A loop that mixes greasy side chains with charged ones poses an awkward chemical problem: a binder has to cover the nonpolar groups without leaving charges or backbone amides stranded away from water. The site here was such a loop, with the end of a neighboring helix, on a DUF4143 domain-containing protein from a Flavobacteriaceae bacterium. The binder was a nanobody of 115 residues. All structures and changes in binding came from computation on predicted interfaces, and none was measured.

Target sequence: MVHYNDTYGYKVDAIVQKRNGDYAAFEIKLGVGYIEEAAANLKKFAANIDLEKMESPKSLNIITGTGMSYSRPDGINVISLASLGV

Starting nanobody: QVQLVESGGGLVQAGGSLRLSCAASGFTFSIHIMAWYRQAPGKEREWVAAISVDGLRTKYADSVKGRFTISRDNAKNTVYLQMNSLKPEDTAVYYCYVKNGRPYWGQGTQVTVSA

Structure prediction before any mutation:
């Protein structure tokens, strides 16, 4: 698992980067009860990306162990590991 | 696909104002830094302003500081450029910009400032 820092030291649990330079940022929580905390952390990360670098992620994602996968109204995805095996 | 559509350009006298809009689609607008660039005839495209994803942090080229204001409305997937105290040297095609792995540009909107 790789932690990513921007210029202001904000961290996310993981970054997955494609060959073309696109990347996705992730927060990883065991239970659905932590989704709002994870979303707040992802929003802080995104809001503090260095404007001179202009490197916004393709997506902001929360991985949960349980519950359902869905897209939040704020643009953050929730990805349940339990639903990936279906 | 990523689409950026600028509007609001036109002809205005020096000292006047214009407000540019850029409607965005094909990507998650609310998590992307947005910017405006401009290109005068015969010149290189130059950066004008950038805005953070939540709209709370902005940066401007020195040539437009104090006169131009970038803003965004994430509910409408729209970024704006308010241009006040316009000068003839502001005459250019203005482009909305996002970097989403690679650069994407709108078609541009012409701003012409007459003396």
């Amino acid at each position: 698992m790789v932690h990513y820092n921007d210029t202001y030291g904000y961290k996310v649990d993981a970054i997955v980067q494609k060959r073309n330079g696109d990347y996705a940022a992730f927060e990883i929580k065991l239970g659905v009860g932590y989704i709002e905390e994870a979303a707040a952390n992802l929003k802080k990360f995104a809001a503090n990306i260095d404007l001179e670098k202009m490197e916004s992620p393709k997506s902001l994602n929360i991985i949960t162990g349980t519950g359902m996968s869905y897209s939040r109204p704020d643009g953050i995805n929730v990805i349940s590991l339990a639903s990936l095996g279906v | 696909q990523v689409q950026l559509v600028e509007s609001g350009g036109g002809l205005v006298q020096a000292g006047g104002s214009l407000r540019l809009s850029c409607a965005a689609s094909g990507f998650t607008f609310s998590i992307h830094i947005m910017a405006w660039y401009r290109q005068a005839p015969g010149k290189e495209r130059e950066w004008v302003a950038a805005i953070s994803v939540d709209g709370l942090r902005t940066k401007y080229a020195d040539s437009v500081k104090g006169r131009f204001t970038i803003s965004r409305d994430n509910a409408k997937n729209t970024v704006y450029l308010q241009m006040n105290s316009l000068k003839p040297e502001d005459t250019a095609v203005y482009y909305c910009y996002v970097k989403n792995g690679r650069p994407y540009w709108g078609q541009g909107t012409q701003v012409t400032v007459s003396a």

Residues are numbered sequentially along each chain, without an antibody numbering scheme, and every change was made to the nanobody.

The first step was Arg57→Lys in CDR2. The starting design had no dependable placement on the target, so the arginine had no known partners. Set against the start, the variant was indistinguishable in predicted binding. The lysine formed a hydrogen bond to target Asn48, apparently too little to matter, and the change was not kept.

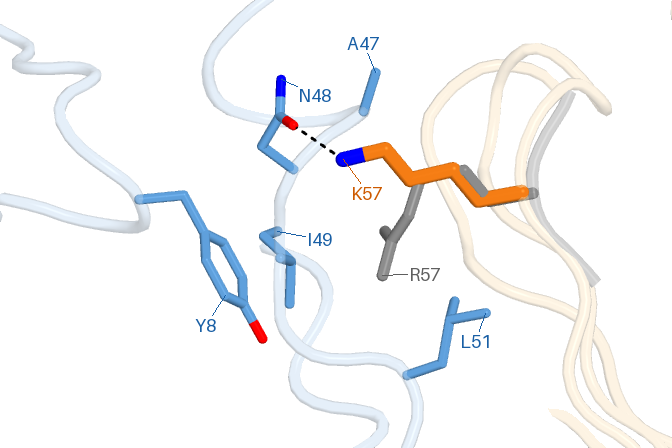
Arg57→Lys near target Tyr8, Asn48 and Leu51, with the old side chain gray, the new one orange and target residues blue. Dashes in these pictures mark polar contacts in a single prediction; the text goes by what most predictions agree on, which may be fewer bonds.

Lys99→Leu replaced a charged CDR3 residue whose contacts were likewise unknown. If this change were made, binding would probably be compromised. The variant had no reliable pose either, so no contact explained the loss.

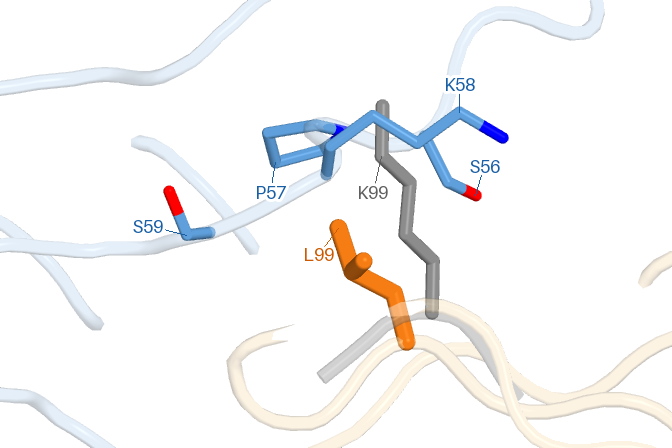
Lys99→Leu near target Ser56, Pro57 and Lys58, with the old binder laid onto the new pose.

Ser52→Pro altered CDR2, again in the unplaced starting design. With proline, the predicted affinity fell. The pose stayed uncertain, though proline lacks an amide hydrogen and may have constrained the loop unfavorably.

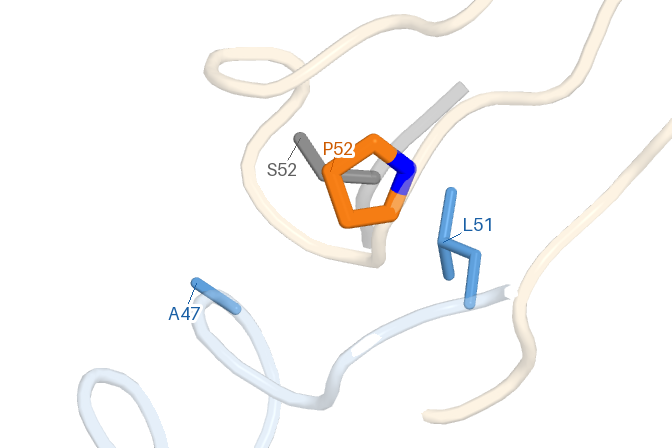
Ser52→Pro near target Ala47 and Leu51.

The next step combined Ala50→Gly and Arg57→Asp in CDR2 with Asn100→Gln in CDR3, none of which had established contacts. This variant of the start was predicted to be a weaker binder. Without a trustworthy pose, the charge reversal could not be separated from the two changes in size.

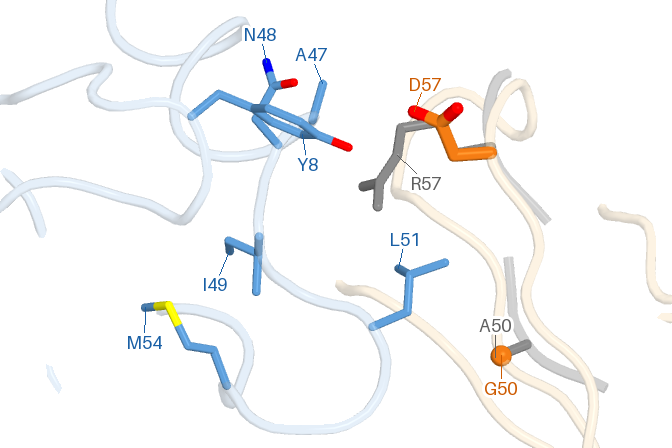
Arg57→Asp and Ala50→Gly near target Tyr8, Asn48, Leu51 and Met54.

Ile51→Phe put an aromatic ring at another CDR2 position without known partners. Its computed binding was inferior to that of the start. No settled interface emerged to show why.

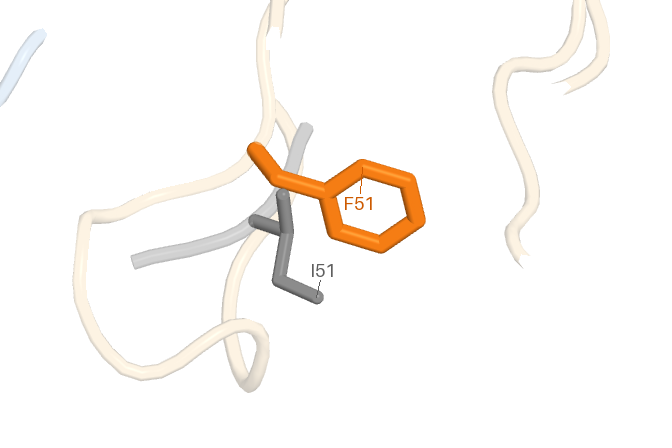
Ile51→Phe, with no target residue close enough to be drawn.

Ser52→Phe returned to the CDR2 serine, whose contacts were still undefined. This change would probably impair binding. The placement remained unreliable, but the results with proline and phenylalanine together suggested that the position suited a small side chain.

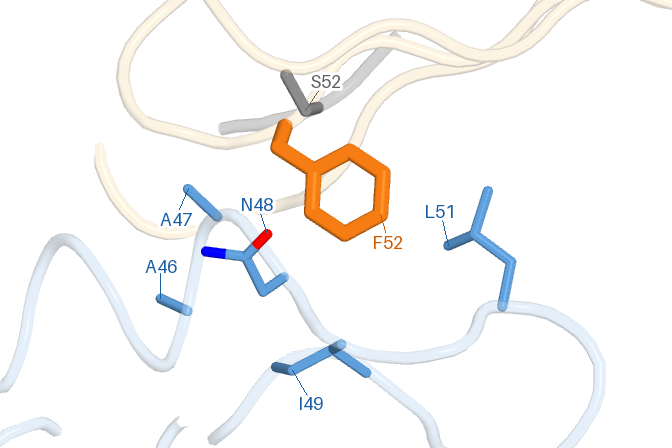
Ser52→Phe near target Ala46, Ala47 and Leu51.

Asn100→Ser shortened a polar CDR3 residue that also had no assigned partner. With serine, the predicted affinity rose, and the variant became the best design so far. It had a credible pose, in which the backbone of Ser100 hydrogen-bonded to target Lys58. Since that bond used the main chain, the smaller residue may have helped by letting CDR3 settle against the target.

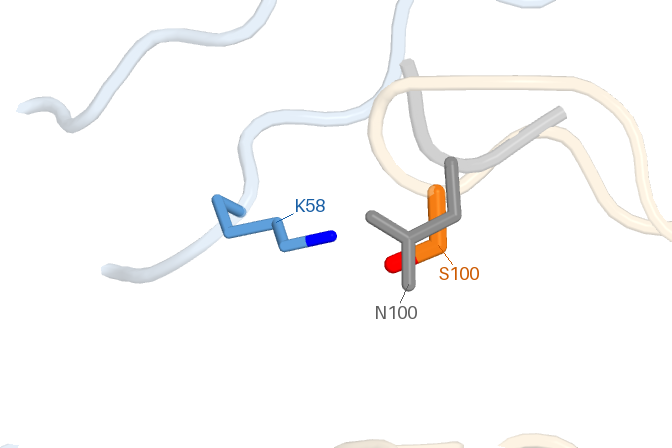
Asn100→Ser beside target Lys58.

Val53→Ser, Arg57→Lys and Tyr97→Arg came next. In CDR2, Val53 had rested on target Ala46 and Ala47, while Arg57 had bonded to the backbone of target Ala47 and Ile49 and lain against Leu51. In CDR3, Tyr97 had touched target Met54. The variant was predicted to be a stronger binder, and all three changes were carried forward.

Ser53 now hydrogen-bonded to the backbone of both target alanines, Lys57 bonded to target Asn48, and Arg97 formed a salt bridge with target Glu55. Elsewhere, nanobody Asp54 met target Ala47 and Lys99 gained backbone bonds with target Ser56, while nanobody Ile33 and Ala35 left target Met54. A hydroxyl suits the exposed backbone at a helix end, and arginine complements glutamate, but no single change could be credited.

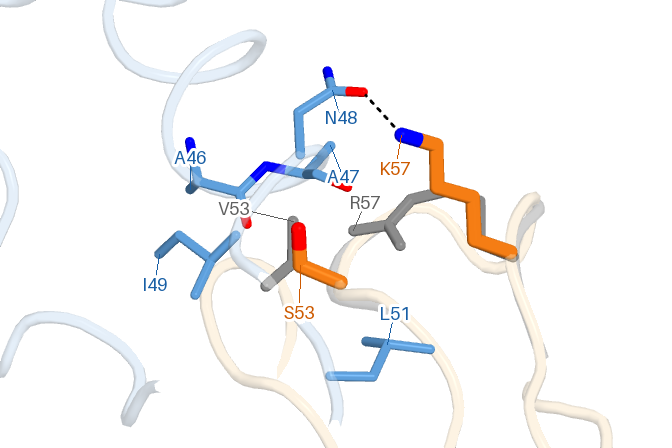
Arg57→Lys and Val53→Ser near target Ala46, Ala47 and Asn48.

Ser53→Val and Lys57→Arg were then tried with Ser100→Asp. Ser53 and Lys57 had bonded to the target helix, and Ser100 to target Glu55, Ser56 and Lys58. Against the best design so far, predicted binding was far inferior, and the pose became uncertain. Valine and arginine had both been present in an earlier design that docked, which cast suspicion on an aspartate close to target Glu55, although it was never tested alone.

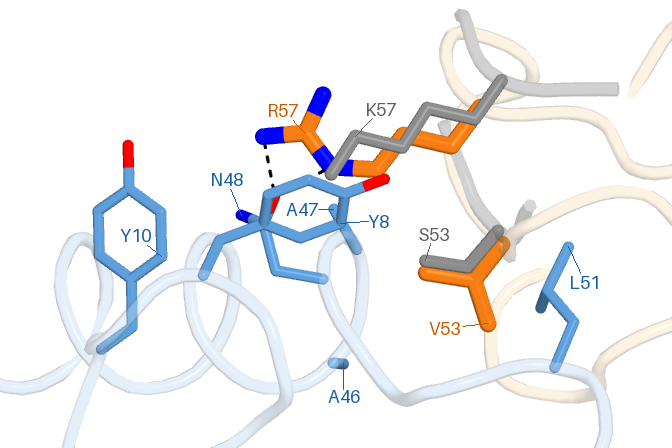
Lys57→Arg and Ser53→Val near target Tyr8, Ala46, Ala47 and Asn48.

Lys99→Asn changed a well-connected CDR3 residue. The lysine had lain along target Glu55 and formed a salt bridge with it, reached the backbone of target Glu52 and Met54, and bonded through its own backbone to target Ser56. This change would probably compromise binding severely. No reliable pose remained. Asparagine, like the leucine tried earlier, lacks the reach and positive charge that this acidic loop seemed to need.

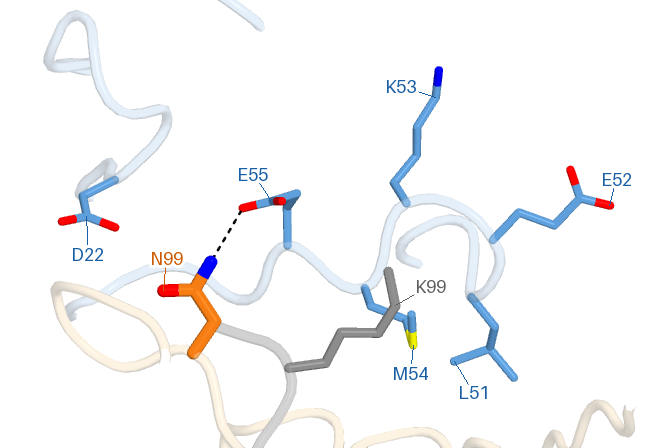
Lys99→Asn near target Glu52, Met54 and Glu55.

Ile33→Val in CDR1, Asp54→Gln in CDR2 and Lys99→Leu followed. Ile33 had touched target Ile49 and Leu51 and made a backbone bond to Ser56, Asp54 had rested on target Ala47, and Lys99 had gripped the acidic loop. The predicted affinity fell sharply, and the binder could no longer be placed with confidence. Losing the lysine may have been enough, leaving the other two changes unjudged.

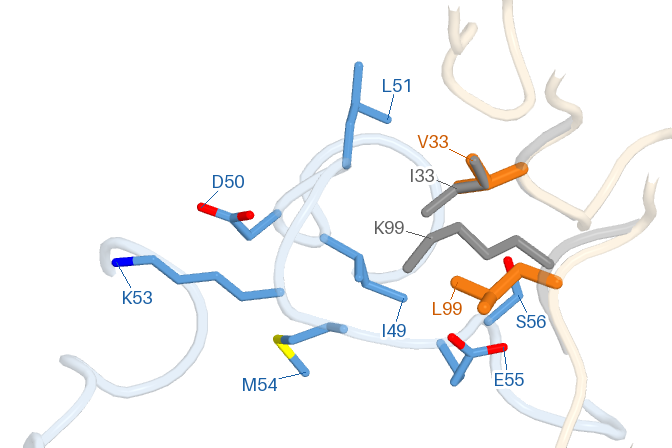
Lys99→Leu and Ile33→Val near target Ile49, Leu51 and Glu55, with the variant laid onto the earlier pose.

His32→Tyr and Ile33→Thr in CDR1 were paired with Lys57→Arg. His32 had touched target Ser56 and bonded to the backbone of Pro57, Ile33 had covered target Ile49 and Leu51, and Lys57 had bonded to target Asn48. This variant was predicted to bind more strongly and became the best design so far.

Tyr32 lay against target Ser56 and Lys58 and bonded to the latter's backbone. Thr33 gave up the nonpolar contacts but added a side-chain bond to target Ser56, while nanobody Ala50 now met target Leu51. Arg57 bonded to target Tyr8 and the backbone of Ala47 and Ile49, and pressed against Tyr8, Asn48 and Leu51. Its flat guanidinium group can pack and donate several hydrogen bonds at once, which plausibly helped here, although arginine and lysine had been equivalent in the starting design and the gain belonged to the trio.

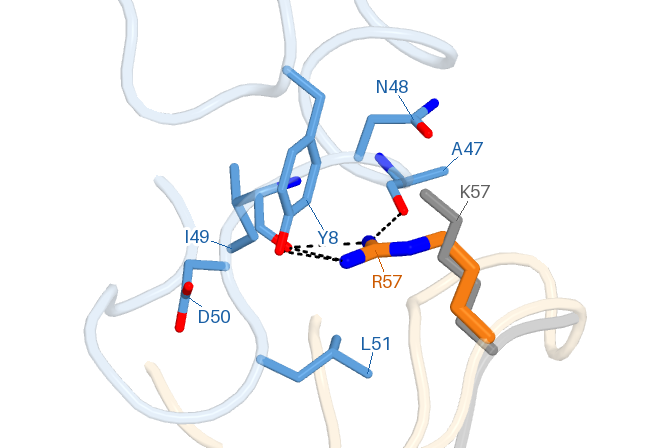
Lys57→Arg near target Tyr8, Ala47, Ile49 and Leu51.

The next step made Tyr32→Thr, Arg57→Lys and Lys99→Gly. The old residues had engaged target Ser56 and Lys58, the patch around target Tyr8, and target Glu52 and Glu55, respectively. Computed binding was inferior to that of the best design so far. Thr32 touched only target Ser56, Lys57 bonded only to target Asn48, and Gly99 kept just its backbone bonds to target Ser56. Arg97 also lost its salt bridge, and Ser100 its bonds to target Glu55 and Ser56. New contacts from nanobody Ser30, Ile31 and Thr33 apparently could not compensate.

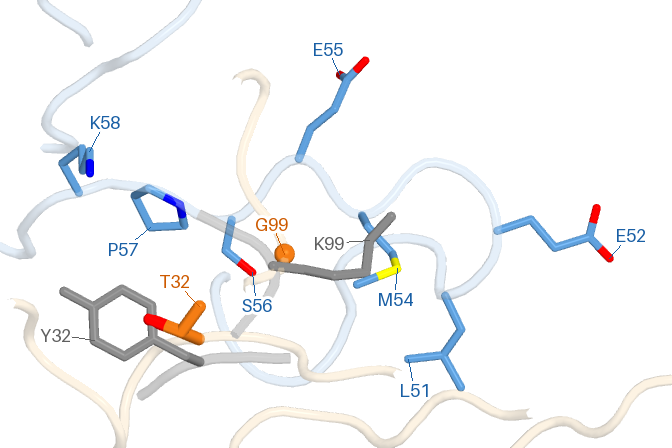
Lys99→Gly and Tyr32→Thr near target Glu55, Ser56 and Lys58.

Ser30→Asp in CDR1 came with Ser52→Met and Lys99→Tyr. Ser30 had only grazed target Asp74, Ser52 had sat against target Ala47, and Lys99 had paired with target Glu55. Together these changes would probably weaken binding greatly. No dependable pose was found. Charge repulsion at position 30, crowding at 52 and the missing cation at 99 were all possible causes.

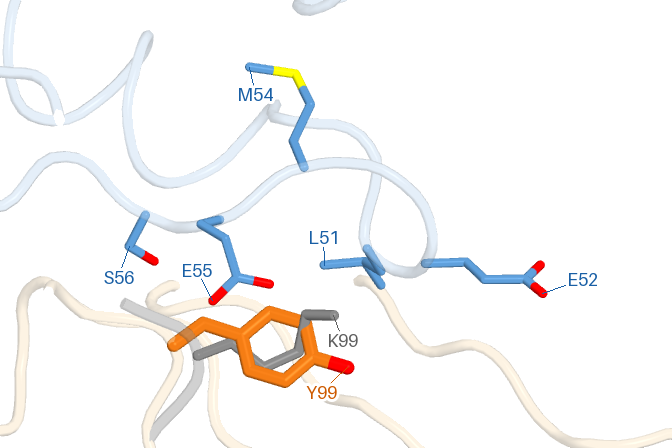
Lys99→Tyr near target Glu52, Met54 and Glu55, with the variant laid onto the earlier pose.

Ser52→Tyr, Arg57→Gly and Ser100→Thr altered the contact with target Ala47, the network around target Tyr8, and the bonds to target Glu55, Ser56 and Lys58. The predicted affinity dropped steeply, leaving no credible pose. Glycine could replace none of the arginine's side-chain bonds, and the other two changes added bulk where space may have been tight, but the effects were not separable.

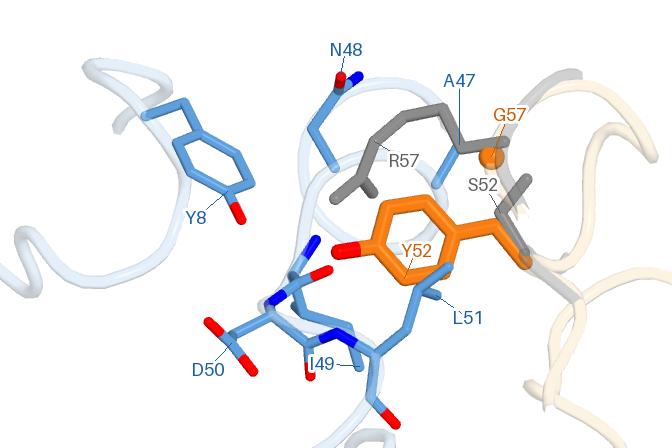
Ser52→Tyr and Arg57→Gly near target Tyr8, Ala47 and Leu51, with the variant laid onto the earlier pose.

Gly101→Thr added a side chain to a CDR3 residue whose backbone had bonded to target Glu55. The variant was predicted to be a much weaker binder. Thr101 touched target Gly21, Asp22 and Glu55 and hydrogen-bonded to Asp22, but the backbone bond was gone, as were the bonds from Ser100 to target Ser56 and Lys58. The branched residue probably distorted a turn that needed glycine, costing more than its new contacts returned.

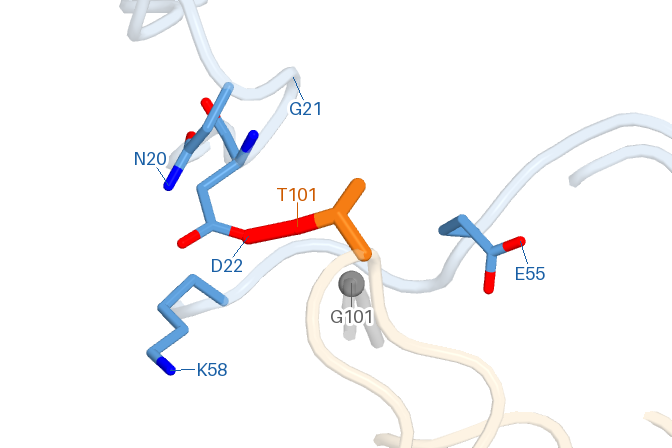
Gly101→Thr near target Gly21, Asp22, Glu55 and Lys58.

The best design overall carried His32→Tyr, Ile33→Thr, Val53→Ser, Tyr97→Arg and Asn100→Ser, with the original Arg57 restored. It had a confidently modelled interface and was predicted to bind far better than the start.

Final nanobody: QVQLVESGGGLVQAGGSLRLSCAASGFTFSIYTMAWYRQAPGKEREWVAAISSDGLRTKYADSVKGRFTISRDNAKNTVYLQMNSLKPEDTAVYYCRVKSGRPYWGQGTQVTVSA

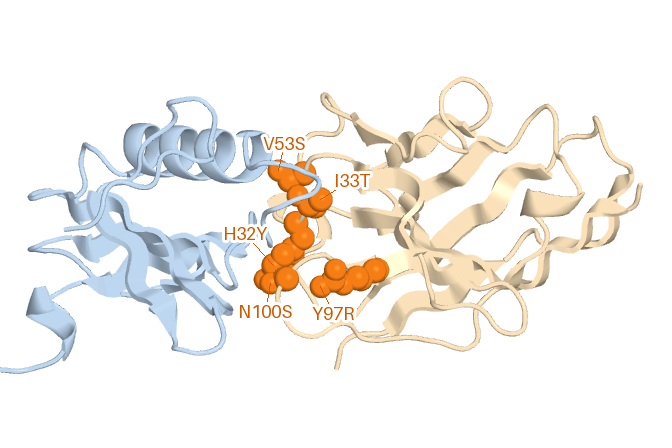
The whole final complex, with the target pale blue, the nanobody pale orange and side chains that differ from the start as orange spheres.

The predictions favored a binder that met this target's acidic loop with long, positive side chains and its exposed backbone with hydrogen bonds. Nanobody Lys99 and Arg97 paired with target Glu55, and the framework-adjacent Lys59 with target Glu52. Ser100 and Gly101 suited the close approach of CDR3, while Tyr32 and Thr33 supplied a ring and a hydroxyl for target Ser56 and Lys58. Near the target helix, the favored pattern was a small Ser52, a hydrogen-bonding Ser53, and Arg57 reaching target Tyr8 and Leu51. The support for positions 32, 33, 53, 57 and 97 came from combined changes and was less specific. The predictions argued against removing the lysine at 99, putting bulk or proline at 52, branching at 101 and, more tentatively, placing an acid at 100.